Researcher: The target is a MoaD/ThiS family protein from Solirubrobacterales, possibly just one domain of it. Where does the nanobody sit?

Modeller: Along an exposed strand, reaching a neighbouring strand, a loop and the end of a helix. All structures here, and all effects on binding, are computed predictions rather than measurements.

Researcher: These are the sequences, each numbered sequentially, with no antibody numbering scheme.

Target: MIHVRVRLGVGLARLAPAPVVSLDLPDDATVADALASLGAAQPDLAGPLHSALPVVGGEHAHRGRPLASGDEVALLMPISGGT

Starting nanobody: QVQLQESGGGLVQAGGSLRLSCAASGGTSSIPILAWFRQAPGKAREFAAGIRLSDLRTDYEDSVKGRFTISRDNAKNTMYLQMNSLKPEDTAVYYCAASEIYIVNLRGAEEDLQYWGKGTQVTVSS

Here is the predicted structure of the unmutated complex.
């Protein structure tokens, strides 16, 4: 099992109990696996996660990207209301 | 800034019971994770019990399941560990811990726990 944190952007964080979520995933898990696990734990996120932009290490992360223990995935959302 | 204070530890004979308390202060009202860890002499600190307040899911270390019960009193901002049928092997320092991180797997939580109490000694004699 690997230990991964997901940091939720402002639009996503209000749909979860906390802005940072900690997950245990299989050793071969990808970003896609992290998003699926998050959506299963927090069903209100499952729909919005389809539009989220994953970022790892400050760079856009393809959903097929493998994760390692200790990785943090930031999830960004388009701002839907603008200022 | 969250501070945790344990109480209720002590000496008890095998087969007895204790209730530990963990009072929280100084923090936000939104703490999703509360847990108890214990450290026996000469051993690594280990998970004993945890509760996720968003859905009230609990989890326990296998050796304490059925004997220990974690609970919380929302009105007092206090977490409890009811320990029944105590064994000499339960002798340890018990720590309460909390996190602002939403931890999906409570048993794997130790590195995500941000706030720790100073611990309370529980000694179970034969």

What holds them together?

Modeller: Mostly the binder's CDR3. The backbone of Y102 hydrogen-bonds to that of target V20 and S22, and V104 also pairs with S22. The side chains of I101, Y102 and V104 cover a largely nonpolar patch including target P17, V20, V21, L23 and A41. Binder N105 hydrogen-bonds to target D24, while E111 and D112 meet target H3 and R5. From CDR2, S54 rests on target P17.

Researcher: What does V104L/D112E do?

Modeller: The design ranks far lower than the start and has no reliable pose. Binder V104 lay against target L23 and A41, while D112 formed a salt bridge with target R5 and hydrogen bonds with H3 and S22. Glutamate keeps the charge but may overshoot those partners, though either edit could be responsible.

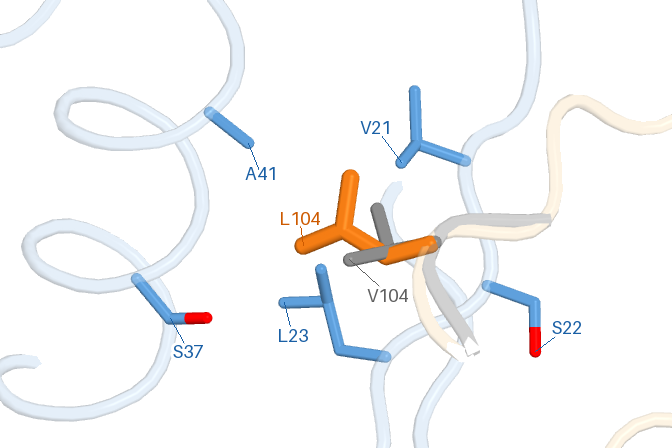
V104L near target V21, L23 and A41, with the old side chain gray, the new one orange and target residues blue. Dashes in these pictures mark polar contacts in a single prediction; the description keeps to bonds found in a majority of the models.

Researcher: And Y102L/I103T?

Modeller: The pair is predicted to be very damaging. Binder L102 keeps the backbone pairing but loses tyrosine's contacts with target Q42. T103 hydrogen-bonds to target S22, which isoleucine only grazed, and binder V104 loses touch with target A41. The new bond apparently fails to offset the losses.

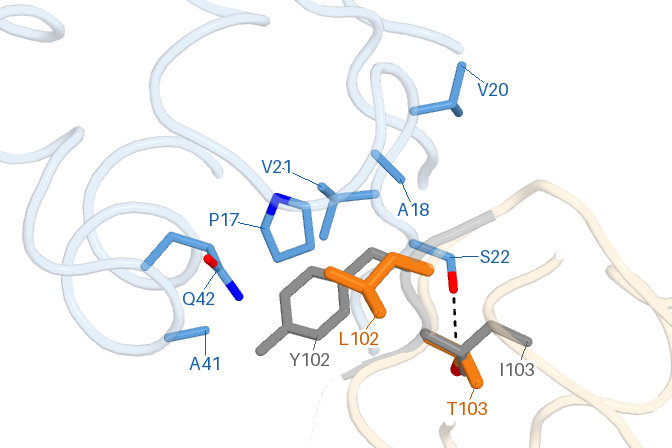
Y102L/I103T beside target P17, V21, S22 and Q42.

Researcher: How does I103Y/V104I fare?

Modeller: Predicted affinity decreases sharply, and no dependable pose emerges. Both edits add bulk where the binder meets target S22, so crowding of the backbone pairing is plausible.

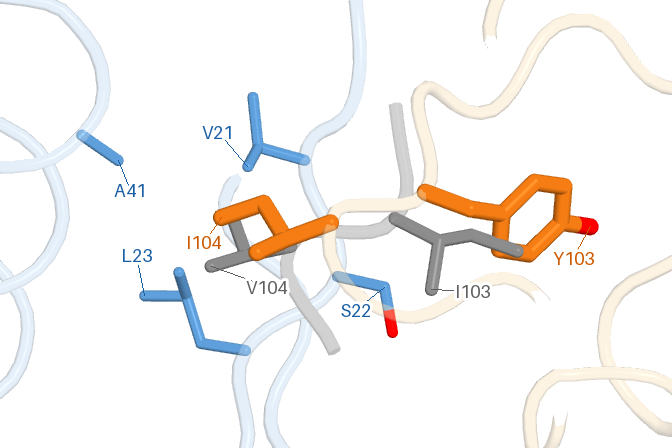
I103Y/V104I with target S22, L23 and A41.

Researcher: What about I101V/I103Y?

Modeller: This design is much less likely to bind, by the model, which cannot place it confidently. Binder I101 covered target R5, V20, V21 and S22, and valine offers less surface. I103Y is shared with the previous design, making it a suspect too.

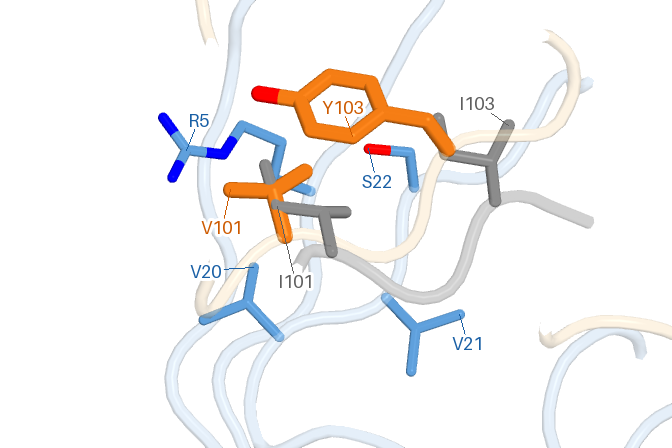
I101V/I103Y near target R5, V20, V21 and S22.

Researcher: And S54Y/D112S?

Modeller: It ranks far lower, with no settled pose. Tyrosine may be too large where binder S54 touched target P17, and serine at 112 cannot make the salt bridge to target R5. The effects can't be separated.

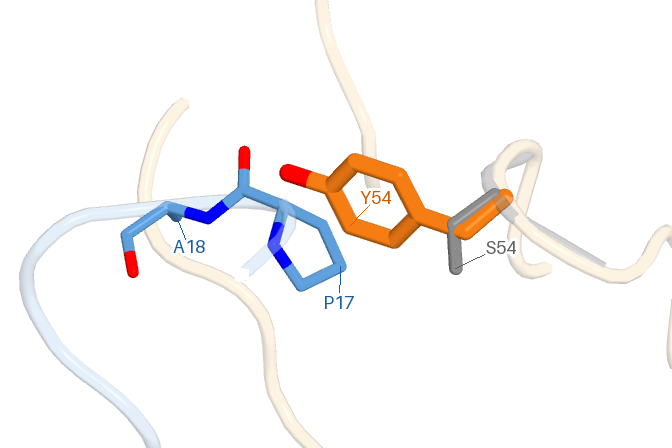
S54Y near target P17 and A18, with the variant laid onto the earlier design's pose.

Researcher: What does I103T do alone?

Modeller: It is predicted to be very harmful. Binder T103 and the backbone of Y102 each gain a hydrogen bond to target S22, but V104 loses its backbone pairing there and I101 comes away from target V21 and S22. Although I103 hardly meets the target, I infer that it keeps its neighbours in position.

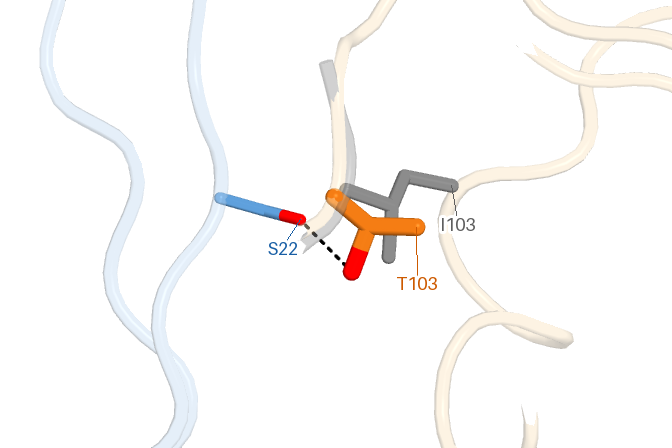
I103T beside target S22.

Researcher: What happens with N105H/G108R?

Modeller: Predicted affinity decreases. Binder H105 still lies against target D24 but lacks asparagine's hydrogen bond. R108 leans on target M1 and D24, where glycine had little contact, yet forms no salt bridge. The lost bond may matter more than the added surface.

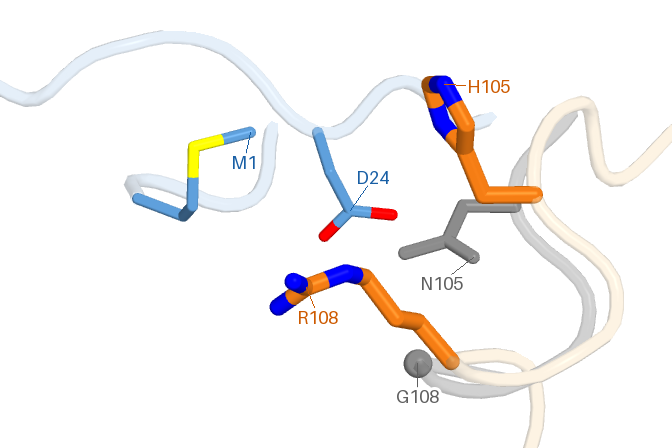
N105H/G108R with target M1 and D24.

Researcher: And V104L/E111P?

Modeller: This design ranks higher and becomes the current lead. Binder L104 keeps the contacts with target S22, L23 and A41 and also reaches V21, as suits a longer nonpolar side chain. P111 gives up glutamate's hydrogen bonds to target H3 and R5, but may stiffen the loop. Neither edit can take sole credit, though D112E now looks the likelier problem in V104L/D112E.

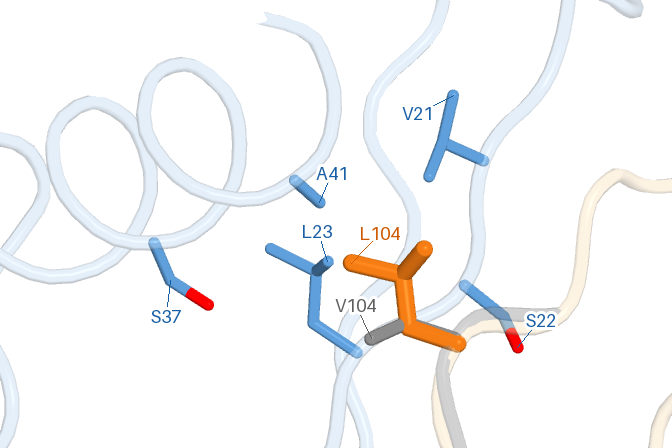
V104L among target V21, S22, L23 and A41.

Researcher: From that lead, what does S54T/L104T do?

Modeller: By the model, binding becomes much less likely. Binder T54 still rests on target P17. T104 adds a hydrogen bond to the backbone of target S22 but abandons V21, L23 and A41, and binder Y102 stops packing against target Q42. A small polar residue probably suits this greasy patch poorly.

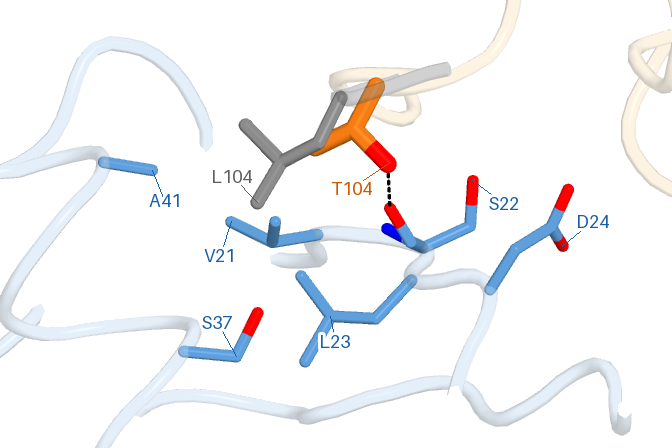
L104T with target V21, S22, L23 and A41.

Researcher: How about L104V/D112G?

Modeller: The combination is predicted to be severely damaging and yields no trustworthy pose. Valine at 104 worked in the starting design, so suspicion falls on glycine, which removes the side chain engaging target H3, R5 and S22.

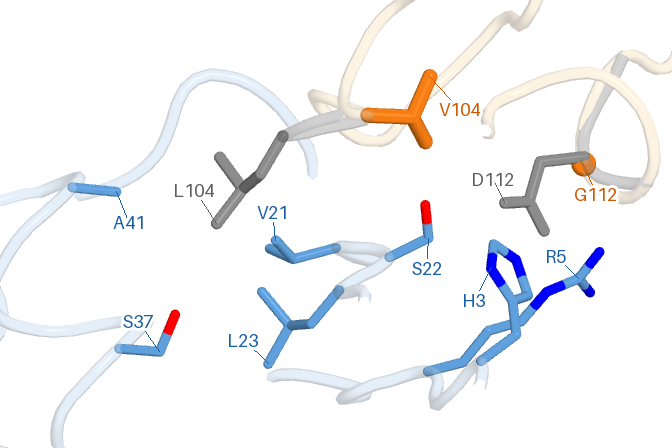
L104V/D112G near target H3, R5, V21 and L23, with the variant laid onto the earlier design's pose.

Researcher: And Y102L by itself?

Modeller: Predicted affinity increases, and this becomes the current lead. Leucine loses the hydrogen bond to target Q42 but still nestles against P17, V21 and Q42 and keeps the backbone pairing. The ring and hydroxyl appear dispensable, and a compact hydrophobic side chain may fit better. That also points to I103T as the liability in Y102L/I103T.

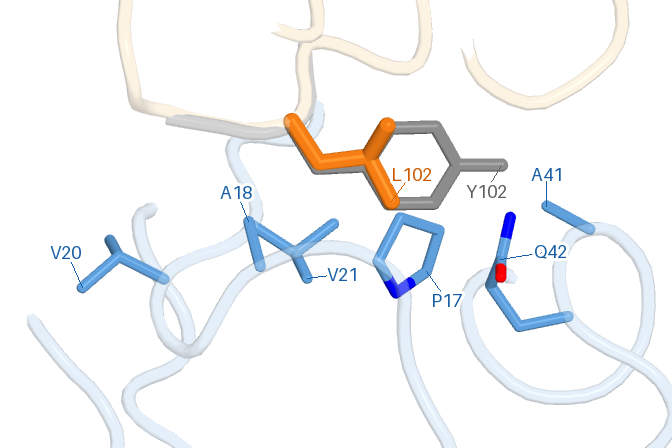
Y102L beside target P17, V21 and Q42.

Researcher: What does R57Y/G108S change?

Modeller: It is predicted to be tolerated, ranking about level with the current lead, which stays. Binder position 57 has no stable target contact with either residue. S108 gains a hydrogen bond to target D24 with no evident benefit, perhaps because exposed polar groups bond just as well with water.

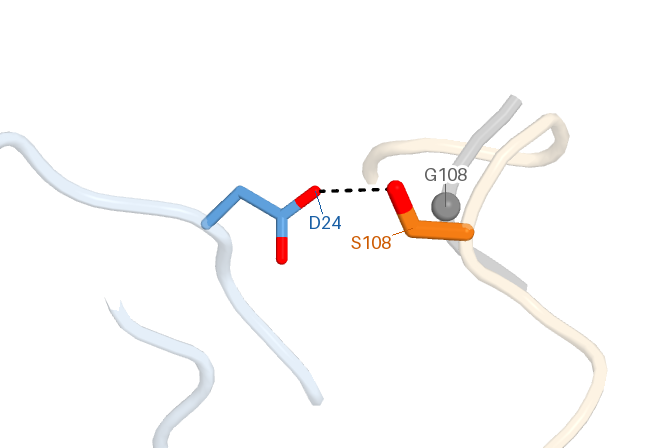
G108S next to target D24.

Researcher: And L102P?

Modeller: That edit is predicted to be very harmful, leaving no convincing pose. Binder L102 pairs through its backbone with target V20 and S22. Proline has no amide hydrogen to donate and restricts the backbone, so it probably breaks this pairing.

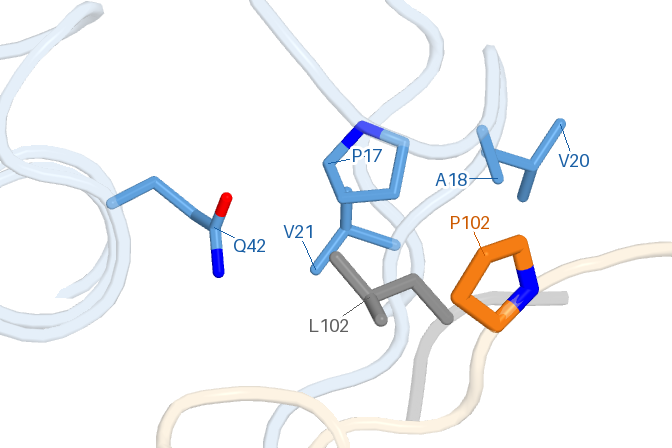
L102P near target P17, V20 and V21, with the variant laid onto the earlier design's pose.

Researcher: How does I101Y/D112S compare?

Modeller: It ranks far below the current lead, and its placement is uncertain. Tyrosine may crowd target V20 and V21, where binder I101 lay, while serine again removes the charge facing target R5.

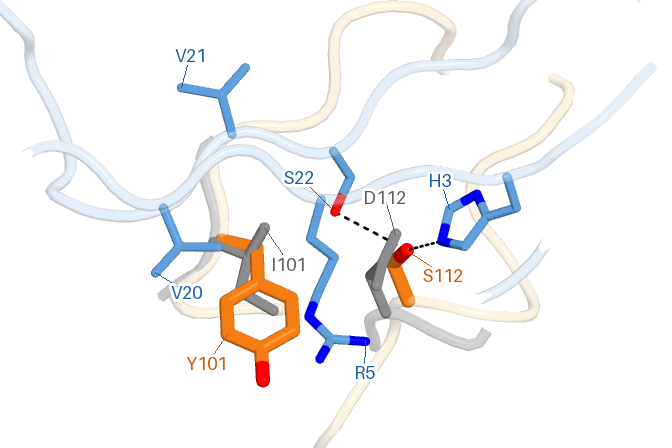
I101Y/D112S with target H3, R5, V20 and V21.

Researcher: What about L102W/I103N?

Modeller: Predicted affinity falls steeply, with no reliable pose. Tryptophan may be too big for the space among target P17, V21 and Q42. Asparagine makes binder position 103 polar, as threonine did, so either edit could account for it.

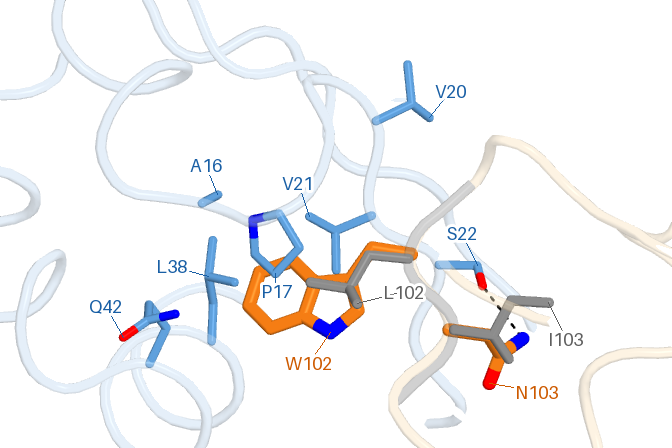
L102W/I103N among target P17, V21, S22 and Q42.

Researcher: And L102H/N105R?

Modeller: The model finds this design far less likely to bind and settles on no pose. Histidine brings polarity to leucine's largely nonpolar site. Arginine complements target D24 in charge, but may be too long to replace the hydrogen bond from binder N105.

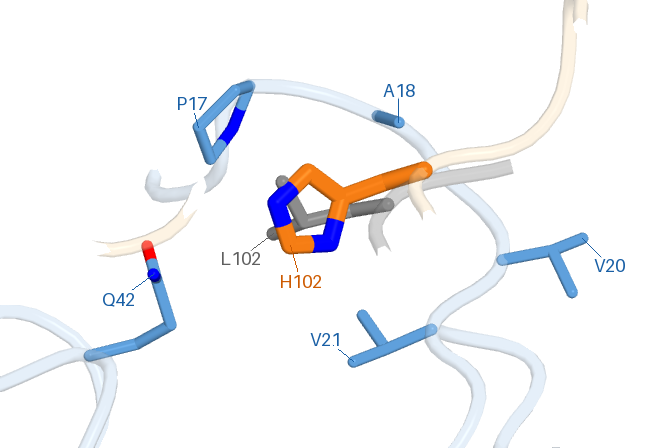
L102H near target P17, V21 and Q42, with the variant laid onto the earlier design's pose.

Researcher: What does I33T/L113M do?

Modeller: It is predicted to be helpful and becomes the current lead. Neither binder position, 33 in CDR1 or 113 in CDR3, holds a steady target contact before or after, so contacts don't explain the gain. An effect on loop shape is possible.

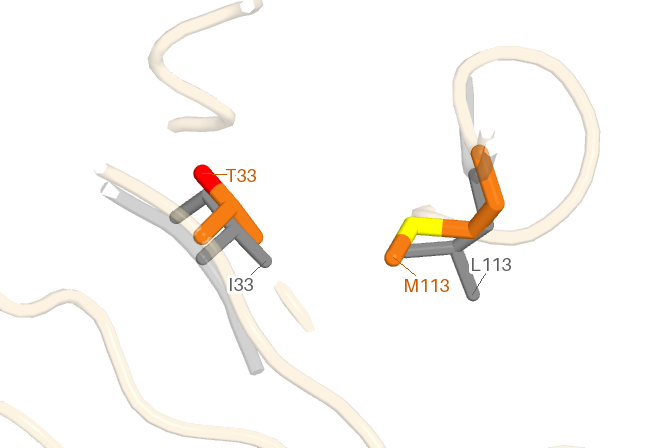
I33T/L113M, with no target residue close enough to be drawn.

Researcher: And L102I/L104G?

Modeller: The design ranks much lower. Both positions keep their backbone pairing, but G104 has no side chain to cover target V21, L23 and A41. I102 trades target Q42 for A18, and binder S54 picks up a hydrogen bond to Q42. Binder I101 also slips off target V21 and S22. Backbone bonds seem insufficient without the surrounding packing.

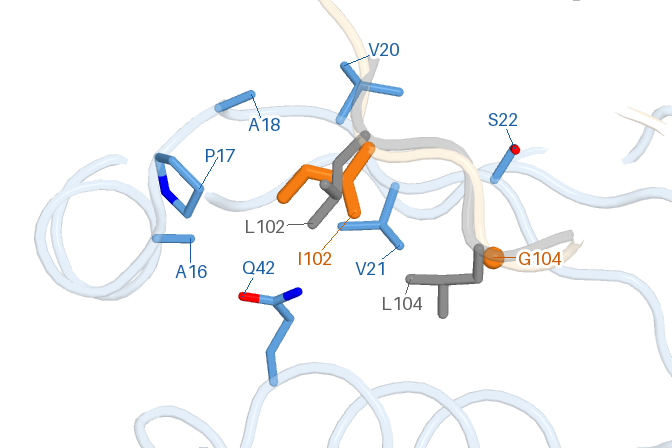
L102I/L104G with target P17, A18, V21, S22 and Q42.

Researcher: What about D112P?

Modeller: It is predicted to be highly damaging, and no confident placement remains. Proline cannot make aspartate's salt bridge to target R5 or its hydrogen bonds to H3 and S22, and may distort the loop. Since designs with glutamate, serine or glycine here also fell, both charge and reach probably matter.

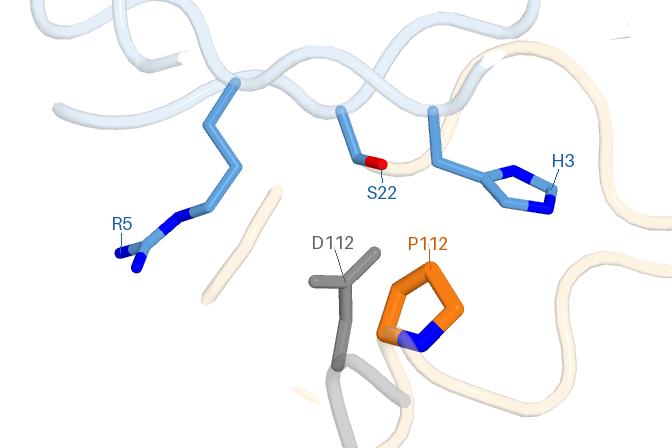
D112P near target H3, R5 and S22, with the variant in close-up.

Researcher: Which design is best overall?

Modeller: The one carrying I33T/Y102L/V104L/E111P/L113M. It ranks far higher than the start, and its predicted interface is confident.

Its sequence: QVQLQESGGGLVQAGGSLRLSCAASGGTSSIPTLAWFRQAPGKAREFAAGIRLSDLRTDYEDSVKGRFTISRDNAKNTMYLQMNSLKPEDTAVYYCAASEILILNLRGAEPDMQYWGKGTQVTVSS

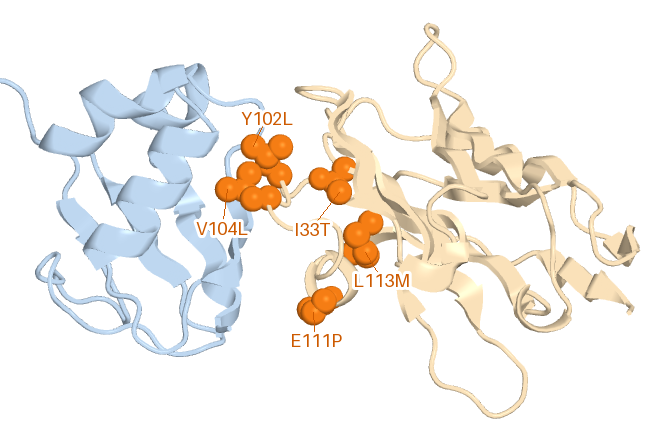
The whole final complex, with the target pale blue, the binder pale orange and side chains that differ from the start as orange spheres.

Researcher: So what does this target want from a binder?

Modeller: The predictions favor a CDR3 that pairs its backbone with target V20 and S22 through positions 102 and 104, flanked by medium-sized nonpolar side chains. That means isoleucine at 101 over target V20 and V21, leucine at 102 against P17, V21 and Q42, and leucine at 104 over V21, L23 and A41. Isoleucine at 103 is favored too, apparently as support.

Around this core, they favor aspartate at binder 112 for target H3, R5 and S22, asparagine at 105 for target D24, and a small serine at 54 beside target P17, though the last two were only changed alongside other edits. They disfavor proline at 102, replacing D112, and trading nonpolar packing for extra hydrogen bonds. Designs with aromatic rings at 101 or 103, or tiny or polar residues at 104, also rank poorly.